The target was a YhcH/YjgK/YiaL family protein from Spirochaetia. Its binding site combined a short helical stretch, rich in aromatic and aliphatic side chains, with nearby strands and scattered charges. The starting design, a minibinder of 68 residues, approached it with an N-terminal loop and two helices.

Target sequence: MLFDVLDTMEWYIPLYPLMRQVIGIMDRSLPHDDEPGQYLVDGIKYEVLSYANGKDAEIQQAREDQMHIVLEGEELISLQEDKDPSVVLIATEGRFVIFKAGEYYKSSLQVGSSNVVKKVVFTLTQPQS

Starting binder sequence: GRLRRPLLIVVESDNPGVYRAQLATIEDFLARVRAAGSDENARRLEERLEETYDELLEQYEEVLAAQQ

The predicted pose of the binder on its target:
Amino acid sequence: MLFDVLDTMEWYIPLYPLMRQVIGIMDRSLPHDDEPGQYLVDGIKYEVLSYANGKDAEIQQAREDQMHIVLEGEELISLQEDKDPSVVLIATEGRFVIFKAGEYYKSSLQVGSSNVVKKVVFTLTQPQS
Amino acid sequence: GRLRRPLLIVVESDNPGVYRAQLATIEDFLARVRAAGSDENARRLEERLEETYDELLEQYEEVLAAQQ
């Protein structure tokens, strides 16, 4: 798992070449204007999600290397190790989280009193045949 | 506690296995960045990953020492 500021996205191009497309899409504000759903733009897949955060959440597994960016609001994210939380962070506007394929995590957790969050999740690996 | 942040990975655990898993993750990222080239972006990311690795290794050693 990586957790960094959006201003550093260019530094990640050597690690994830599709980061060029992420930057281009974000510069056009496409996910901000998109309704919740799944998209394929410029050869990169992304999903826009909007939901209310809760006190608990289901454990999820990253199927592919993927990048989470909060567009509105905030959420608490926990990386899970052996079904226990190992890393806890607050995902807010101006930062991103990258999960490696196979990592387990919880998201959609409340920060403070009540939260509605809108986010985008980019798949950082190209579809392979 | 300490609220200092390597901006890449934040770990607060008493479980040494958590640190080993994250250290291995950073090692993989470093290998991939070093294989990708040596432009300014690669140098910047490598520096951040190395700083994060060193900080996590220090925390890991502290966790091991506390379990004596």

All structures and outcomes below came from prediction rather than measurement, and real binding may differ. Each candidate was made from, and compared with, the best design so far, called the parent.

The first candidate had leucine in place of Ile9, a loop residue lying against the target's Met1, and glutamine in place of Arg48, which touched the target's Trp11 and formed a salt bridge with its Asp4 from the second helix. The predicted interaction was essentially unaffected, and the parent stayed. Leu9 met the target's Phe3 and Leu89 instead, while Gln48 kept only Trp11. Either the salt bridge mattered little or the new packing offset its loss.

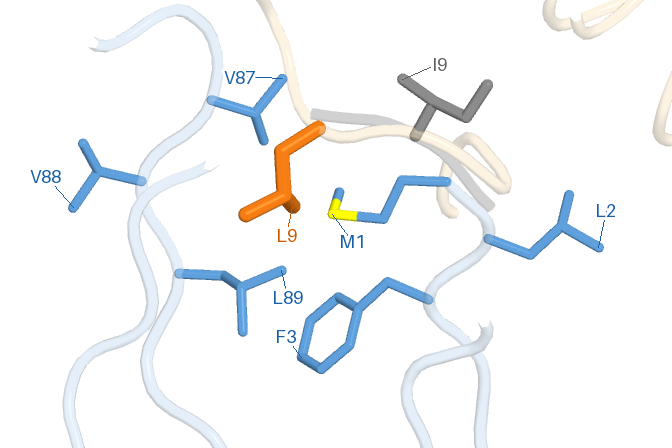
Leucine in place of Ile9 near the target's Met1, Phe3 and Leu89, with the old side chain gray, the new one orange and target residues blue. Throughout, dashed lines are the polar contacts of just the one model drawn; the text counts only contacts that most of the models share.

Next came glutamine in place of Asn41 and lysine in place of Arg44, both in the second helix. Each original residue touched the target's Trp11; Asn41 also lay against Glu10 and Pro14 and hydrogen-bonded to the Glu10 backbone. Predicted affinity went down. Lys44 still reached Trp11, but Gln41 retained only the hydrogen bond and Pro14, suggesting that the longer amide fitted less snugly.

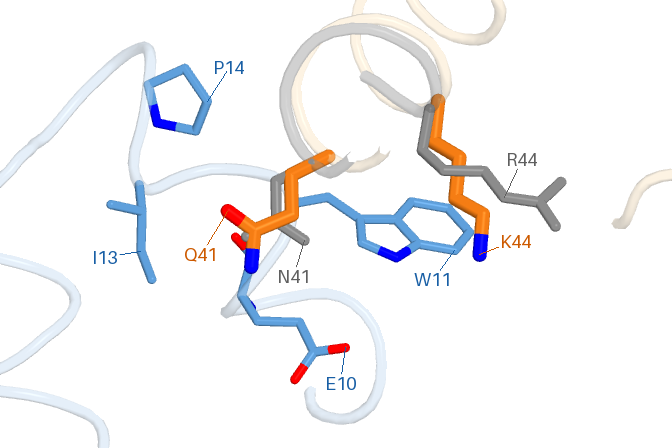
Glutamine in place of Asn41 and lysine in place of Arg44, beside the target's Glu10, Trp11 and Pro14.

In the first helix, Arg32 rested on the target's Leu15 and paired with its Asp65, while Asp39, in the following loop, grazed the target's Pro14. Alanine in place of Arg32, with glutamate in place of Asp39, seemed unfavorable to binding in the model. Glu39 lay more fully against Pro14, but Ala32 had no salt bridge and scarcely reached Leu15, losses that probably outweighed the gain.

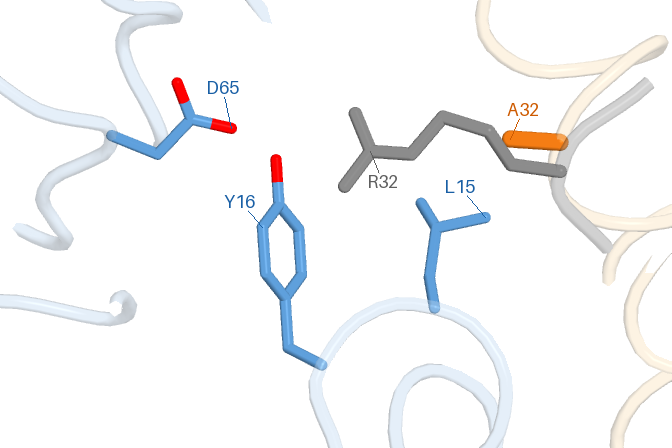
Alanine in place of Arg32, near the target's Leu15, Tyr16 and Asp65.

Another candidate had aspartate in place of Asn41, the hydrogen-bond partner of the target's Glu10, and tryptophan in place of Leu49, which brushed the target's Leu2 from the second helix. It was predicted to be a far weaker binder than the parent and could not be placed reliably. Aspartate lacks the amide that donates a hydrogen bond and would bring negative charge near Glu10, although the bulky tryptophan could equally have been responsible.

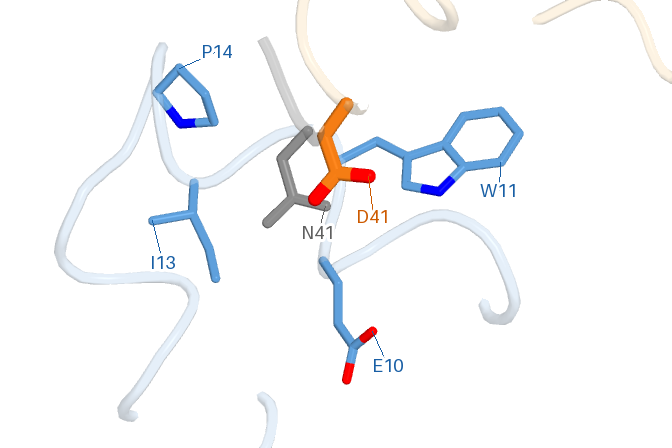
Aspartate in place of Asn41, with the target's Glu10, Trp11 and Pro14.

Glutamine in place of Leu8, a loop residue against the target's Asp4, was combined with leucine in place of Phe29, whose ring met the target's Leu2, Leu15 and Lys100 from the first helix. This variant lost predicted affinity. Gln8 only skimmed the target's Phe3, Leu29 reached Leu2 alone, and the binder's Arg32 lost its salt bridge. Leucine was probably too small to span the surface the ring had covered.

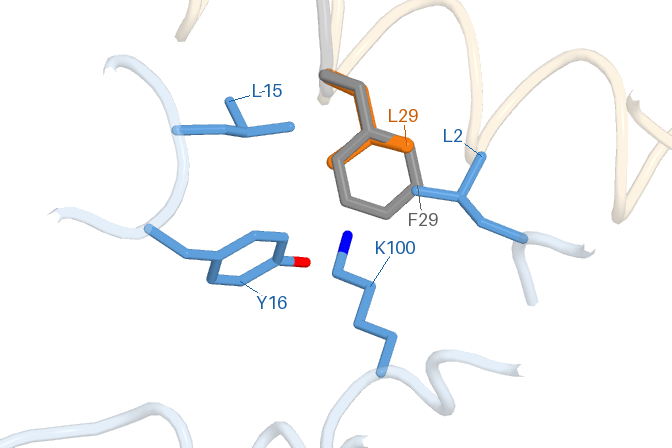
Leucine in place of Phe29, among the target's Leu2, Leu15 and Lys100.

Leucine in place of Ile9, beside the target's Met1, was then paired with phenylalanine in place of Arg32, the neighbor of the target's Leu15 and Asp65. The modelled interaction suffered severely, leaving no trustworthy arrangement of the complex. Since Leu9 had been tolerated earlier, suspicion fell on Phe32, a rigid ring where a flexible, charged chain had been.

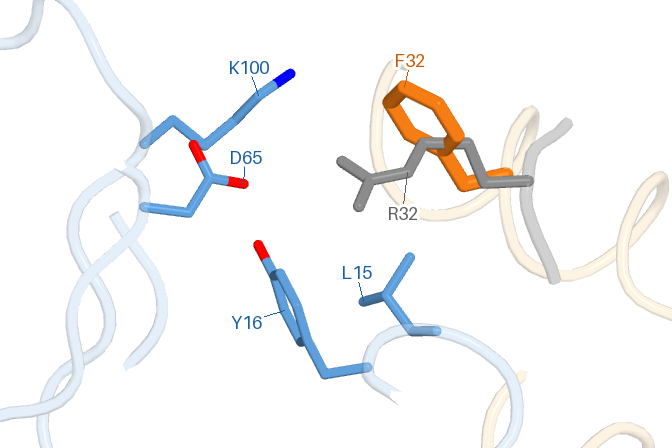
Phenylalanine in place of Arg32, near the target's Leu15, Asp65 and Lys100.

The next candidate had lysine in place of Leu8 and lysine in place of Arg44, which touched the target's Asp4 and Trp11, respectively. Predicted affinity went up, and this became the parent. Lys44 kept Trp11 and Lys8 only grazed the target's Phe3, but the binder's Leu7 now settled against Phe3. A repositioned loop may explain the gain, though neither mutation was tested alone. The result also pointed to Gln41, rather than Lys44, as the likelier cause of that pair's earlier decline.

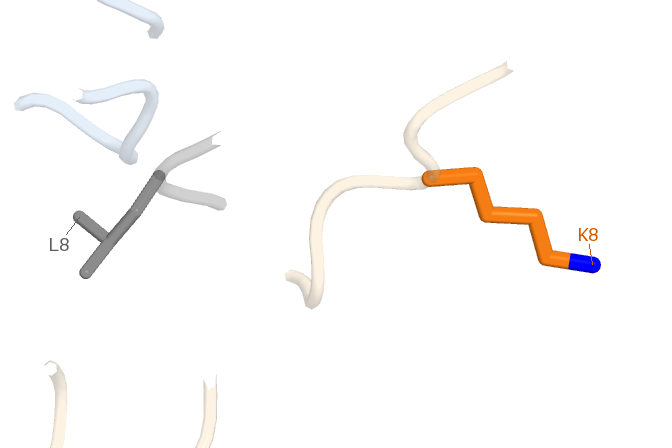
Lysine in place of Leu8, with the old binder laid onto the new pose and no target residue close enough to draw.

Glycine in place of Asp14, a loop residue without steady target contact, was tried with lysine in place of Arg32, still paired with the target's Asp65 and resting on Leu15. The combination appeared unfavorable to predicted binding. Lys32 kept Leu15 but lost the salt bridge and sat near the target's likewise positive Lys100, while the binder's Val18 left the target's Glu81. Lysine may have been a poor substitute for arginine, or glycine may have loosened the loop.

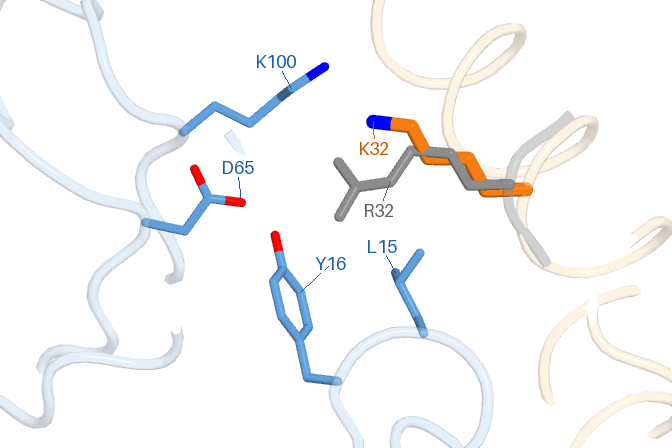
Lysine in place of Arg32, near the target's Leu15, Asp65 and Lys100.

One candidate carried proline in place of Val11 and valine in place of Glu12, loop residues that touched the target's Ser86 and Val88, respectively. It also had arginine in place of Ala21, which skimmed the target's Glu81 from the first helix, and tyrosine in place of Phe29, against the target's Leu2, Leu15 and Lys100. It was predicted to bind more strongly and became the parent.

Pro11 only brushed Ser86, but Val12 lay along the target's Pro85, Ser86 and Val88 and made a backbone-to-backbone hydrogen bond with Ser86, as suits a residue that favors extended conformations. Arg21 formed a salt bridge with Glu81, and Tyr29 preserved the ring's contacts. Any of these could have contributed. The binder's Arg32 lost its bridge to Asp65, which was therefore apparently dispensable.

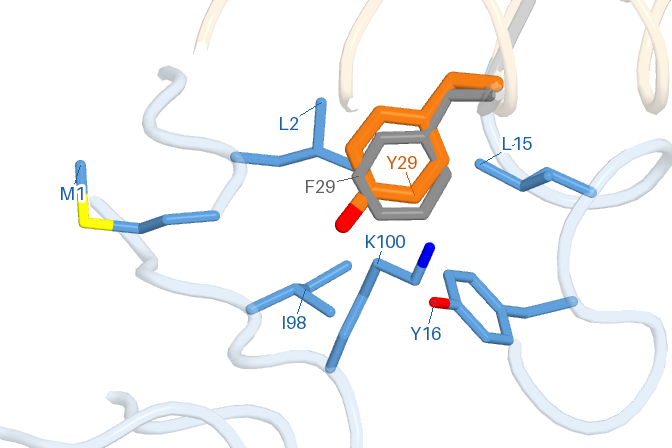
Tyrosine in place of Phe29, among the target's Met1, Leu2, Leu15 and Lys100.

In the loop, Leu7 now contacted the target's Phe3, Asp4, Val5 and Arg95, Lys8 and Pro11 grazed Phe3 and Ser86, respectively, and Val12 lined the Pro85 strand. A candidate with isoleucine in place of Leu7, alanine in place of Lys8, valine in place of Pro11 and phenylalanine in place of Val12 lost predicted affinity. Ile7 merely brushed Phe3, and Phe12 kept the backbone bond but lay against Val88 alone. Val11 remained peripheral. Ala8 against Phe3 and a new hydrogen bond from the binder's Gln22 to the target's Glu81 apparently could not offset the reduced packing.

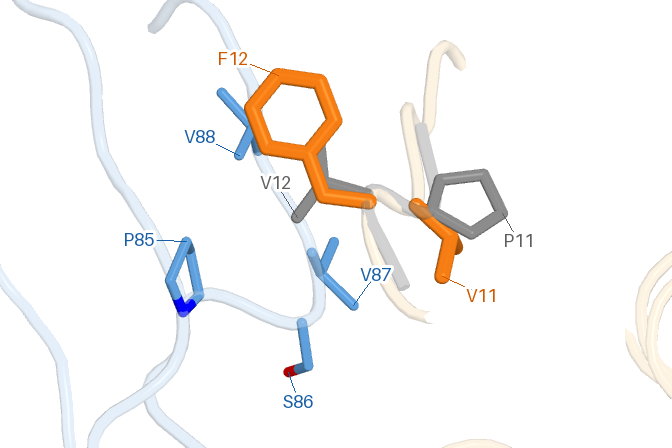
Phenylalanine in place of Val12 and valine in place of Pro11, along the target's Pro85, Ser86, Val87 and Val88.

The following candidate had methionine in place of Arg4, a loop residue skimming the target's Val5, Gly94 and Arg95, and isoleucine in place of Gln22, which brushed the target's Leu79 and Val87 from the first helix. It also had alanine in place of Arg32, on the target's Leu15, and glutamate in place of Lys44, on its Trp11. The predicted interaction suffered greatly. Met4 made no steady contact, and Ile22 and Ala32 just reached Val87 and Leu15. Glu44 still touched Trp11, but an anion suits an aromatic face less well than a cation. Several losses may have added up.

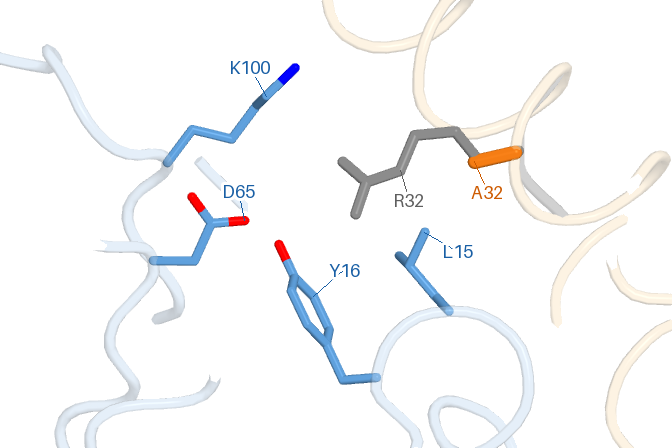
Alanine in place of Arg32, with the target's Leu15, Asp65 and Lys100.

Threonine in place of Ser13, a loop residue grazing the target's Pro85, was combined with leucine in place of Gln22, at the edge of the target's Leu79 and Val87. Predicted affinity rose, and both mutations passed into a new parent. Thr13 only skimmed the target's Ser86, but Leu22 sat firmly against Val87, and the binder's Tyr29 gained a hydrogen bond to the backbone of the target's Met1. The hydrophobic match with Val87 was a plausible cause, though it was not isolated.

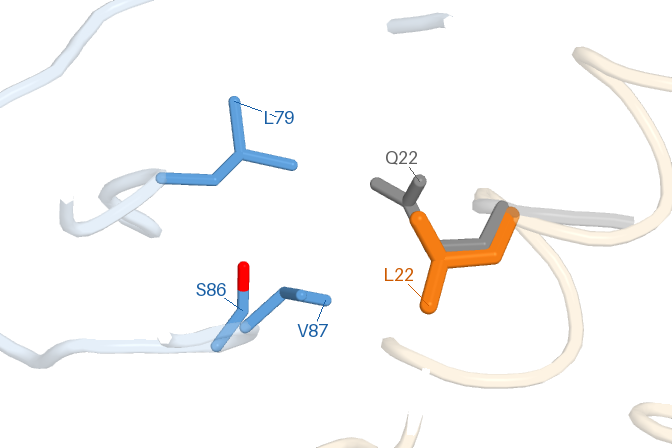
Leucine in place of Gln22, beside the target's Leu79, Ser86 and Val87.

Ala36, in the first helix, rested on the target's Pro14, and Leu49 brushed the target's Leu2. Glycine in place of Ala36, with isoleucine in place of Leu49, seemed highly unfavorable to binding in the model. Neither new residue held a steady contact, and the binder's Leu7 and Tyr29 lost the target's Val5 and Lys100, respectively. Glycine removes the contacting methyl group, and both replacements favor helices less, so the binding face may have shifted.

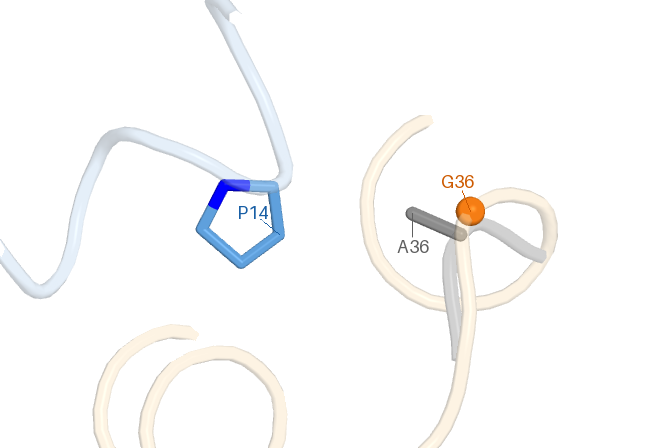
Glycine in place of Ala36, next to the target's Pro14.

Alanine in place of Gly17 and isoleucine in place of Leu30 changed two first-helix residues that had no steady target contact. The variant was predicted to bind about as well as the parent, which was retained. Neither new side chain engaged the target, which probably explains the indifference.

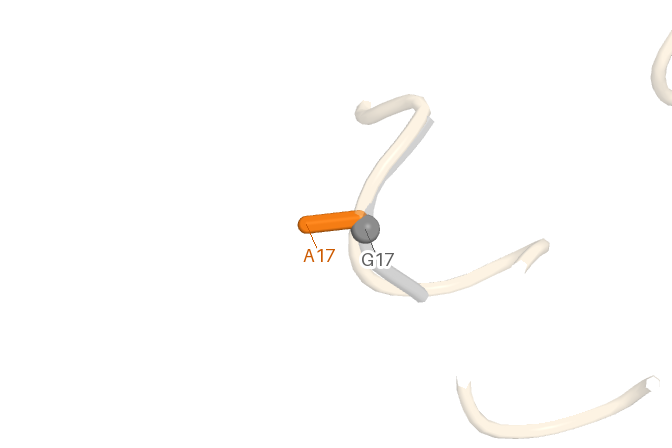
Alanine in place of Gly17, with no target residue close enough to draw.

A further candidate had glutamate in place of Leu7, which lay among the target's Phe3, Asp4, Val5 and Arg95. It added leucine in place of Arg32, tyrosine in place of Asp39 and arginine in place of Lys44, which touched the target's Leu15, Pro14 (lightly) and Trp11, respectively. It lost much of its predicted affinity and found no dependable position on the target. A carboxylate beside Phe3 and Asp4 was a likely liability, but the other mutations could have contributed.

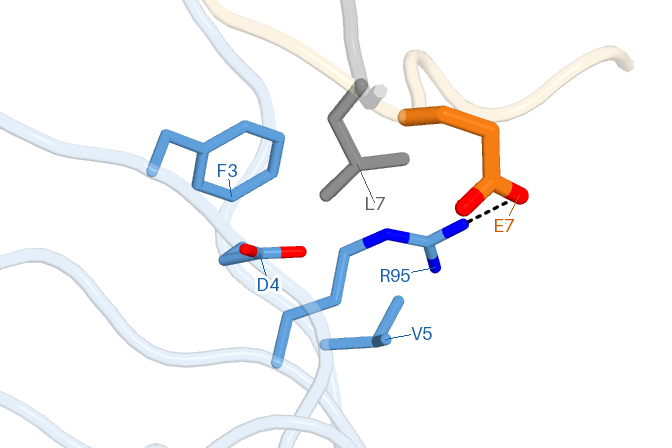
Glutamate in place of Leu7, among the target's Phe3, Asp4, Val5 and Arg95.

Threonine in place of Leu7, on that same patch, was tried with arginine in place of Leu49, near the target's Leu2. The modelled interaction suffered badly, and the binder's placement was again uncertain. Short, polar threonine may have failed to cover the patch. However, every candidate altered at position 49 fared far worse, so Leu49 may have mattered more than its slight contact suggested, perhaps by supporting the binder's fold.

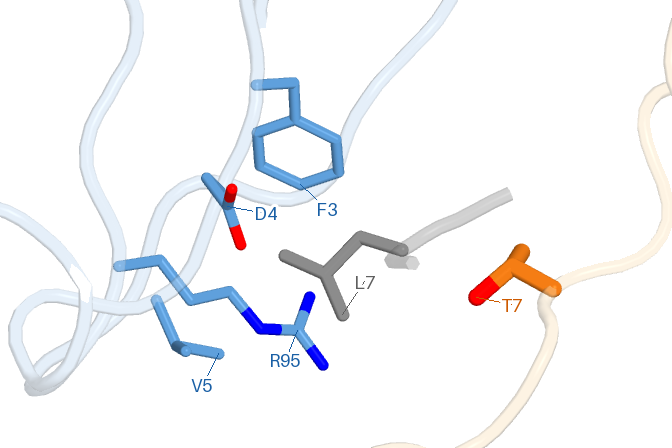
Threonine in place of Leu7, with the variant laid onto the parent's pose near the target's Phe3, Asp4, Val5 and Arg95.

The best design was thus the parent that acquired Thr13 and Leu22, having inherited Lys8, Pro11, Val12, Arg21, Tyr29 and Lys44. It was predicted to bind far better than the starting design, with a confidently modelled interface.

Final binder sequence: GRLRRPLKIVPVTDNPGVYRRLLATIEDYLARVRAAGSDENARKLEERLEETYDELLEQYEEVLAAQQ

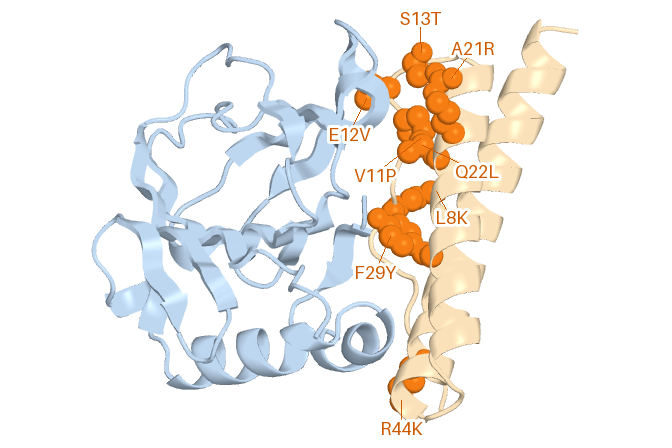
The final complex, with the target pale blue, the binder pale orange and side chains that differ from the start as orange spheres.

The predictions favored close coverage of the target's helical stretch, with the binder's Asn41 bonded to the Glu10 backbone, Ala36 and Ala42 against Pro14, Lys44 and Leu45 on Trp11, and Arg32 and Val33 on Leu15. An aromatic ring at binder position 29 spanned the target's Leu2, Leu15 and Lys100. Along the target's strands, the preferred side chains were aliphatic: Leu7 against Phe3 and Val5, Val12 along Pro85 to Val88, and Leu22 against Val87. The binder's Arg21, Asp28 and Arg48 complemented the target's Glu81, Lys100 and Asp4, although individual salt bridges could be lost without a net penalty.

The model disfavored candidates that replaced the binder's Leu7, Arg32, Asn41 or Leu49, especially those with a polar residue at position 7 or an acidic one at 41 or 44. It also disfavored those with phenylalanine at 12, leucine at 29 or glycine at 36. Because mutations always came in groups, these preferences remained inferences from combinations.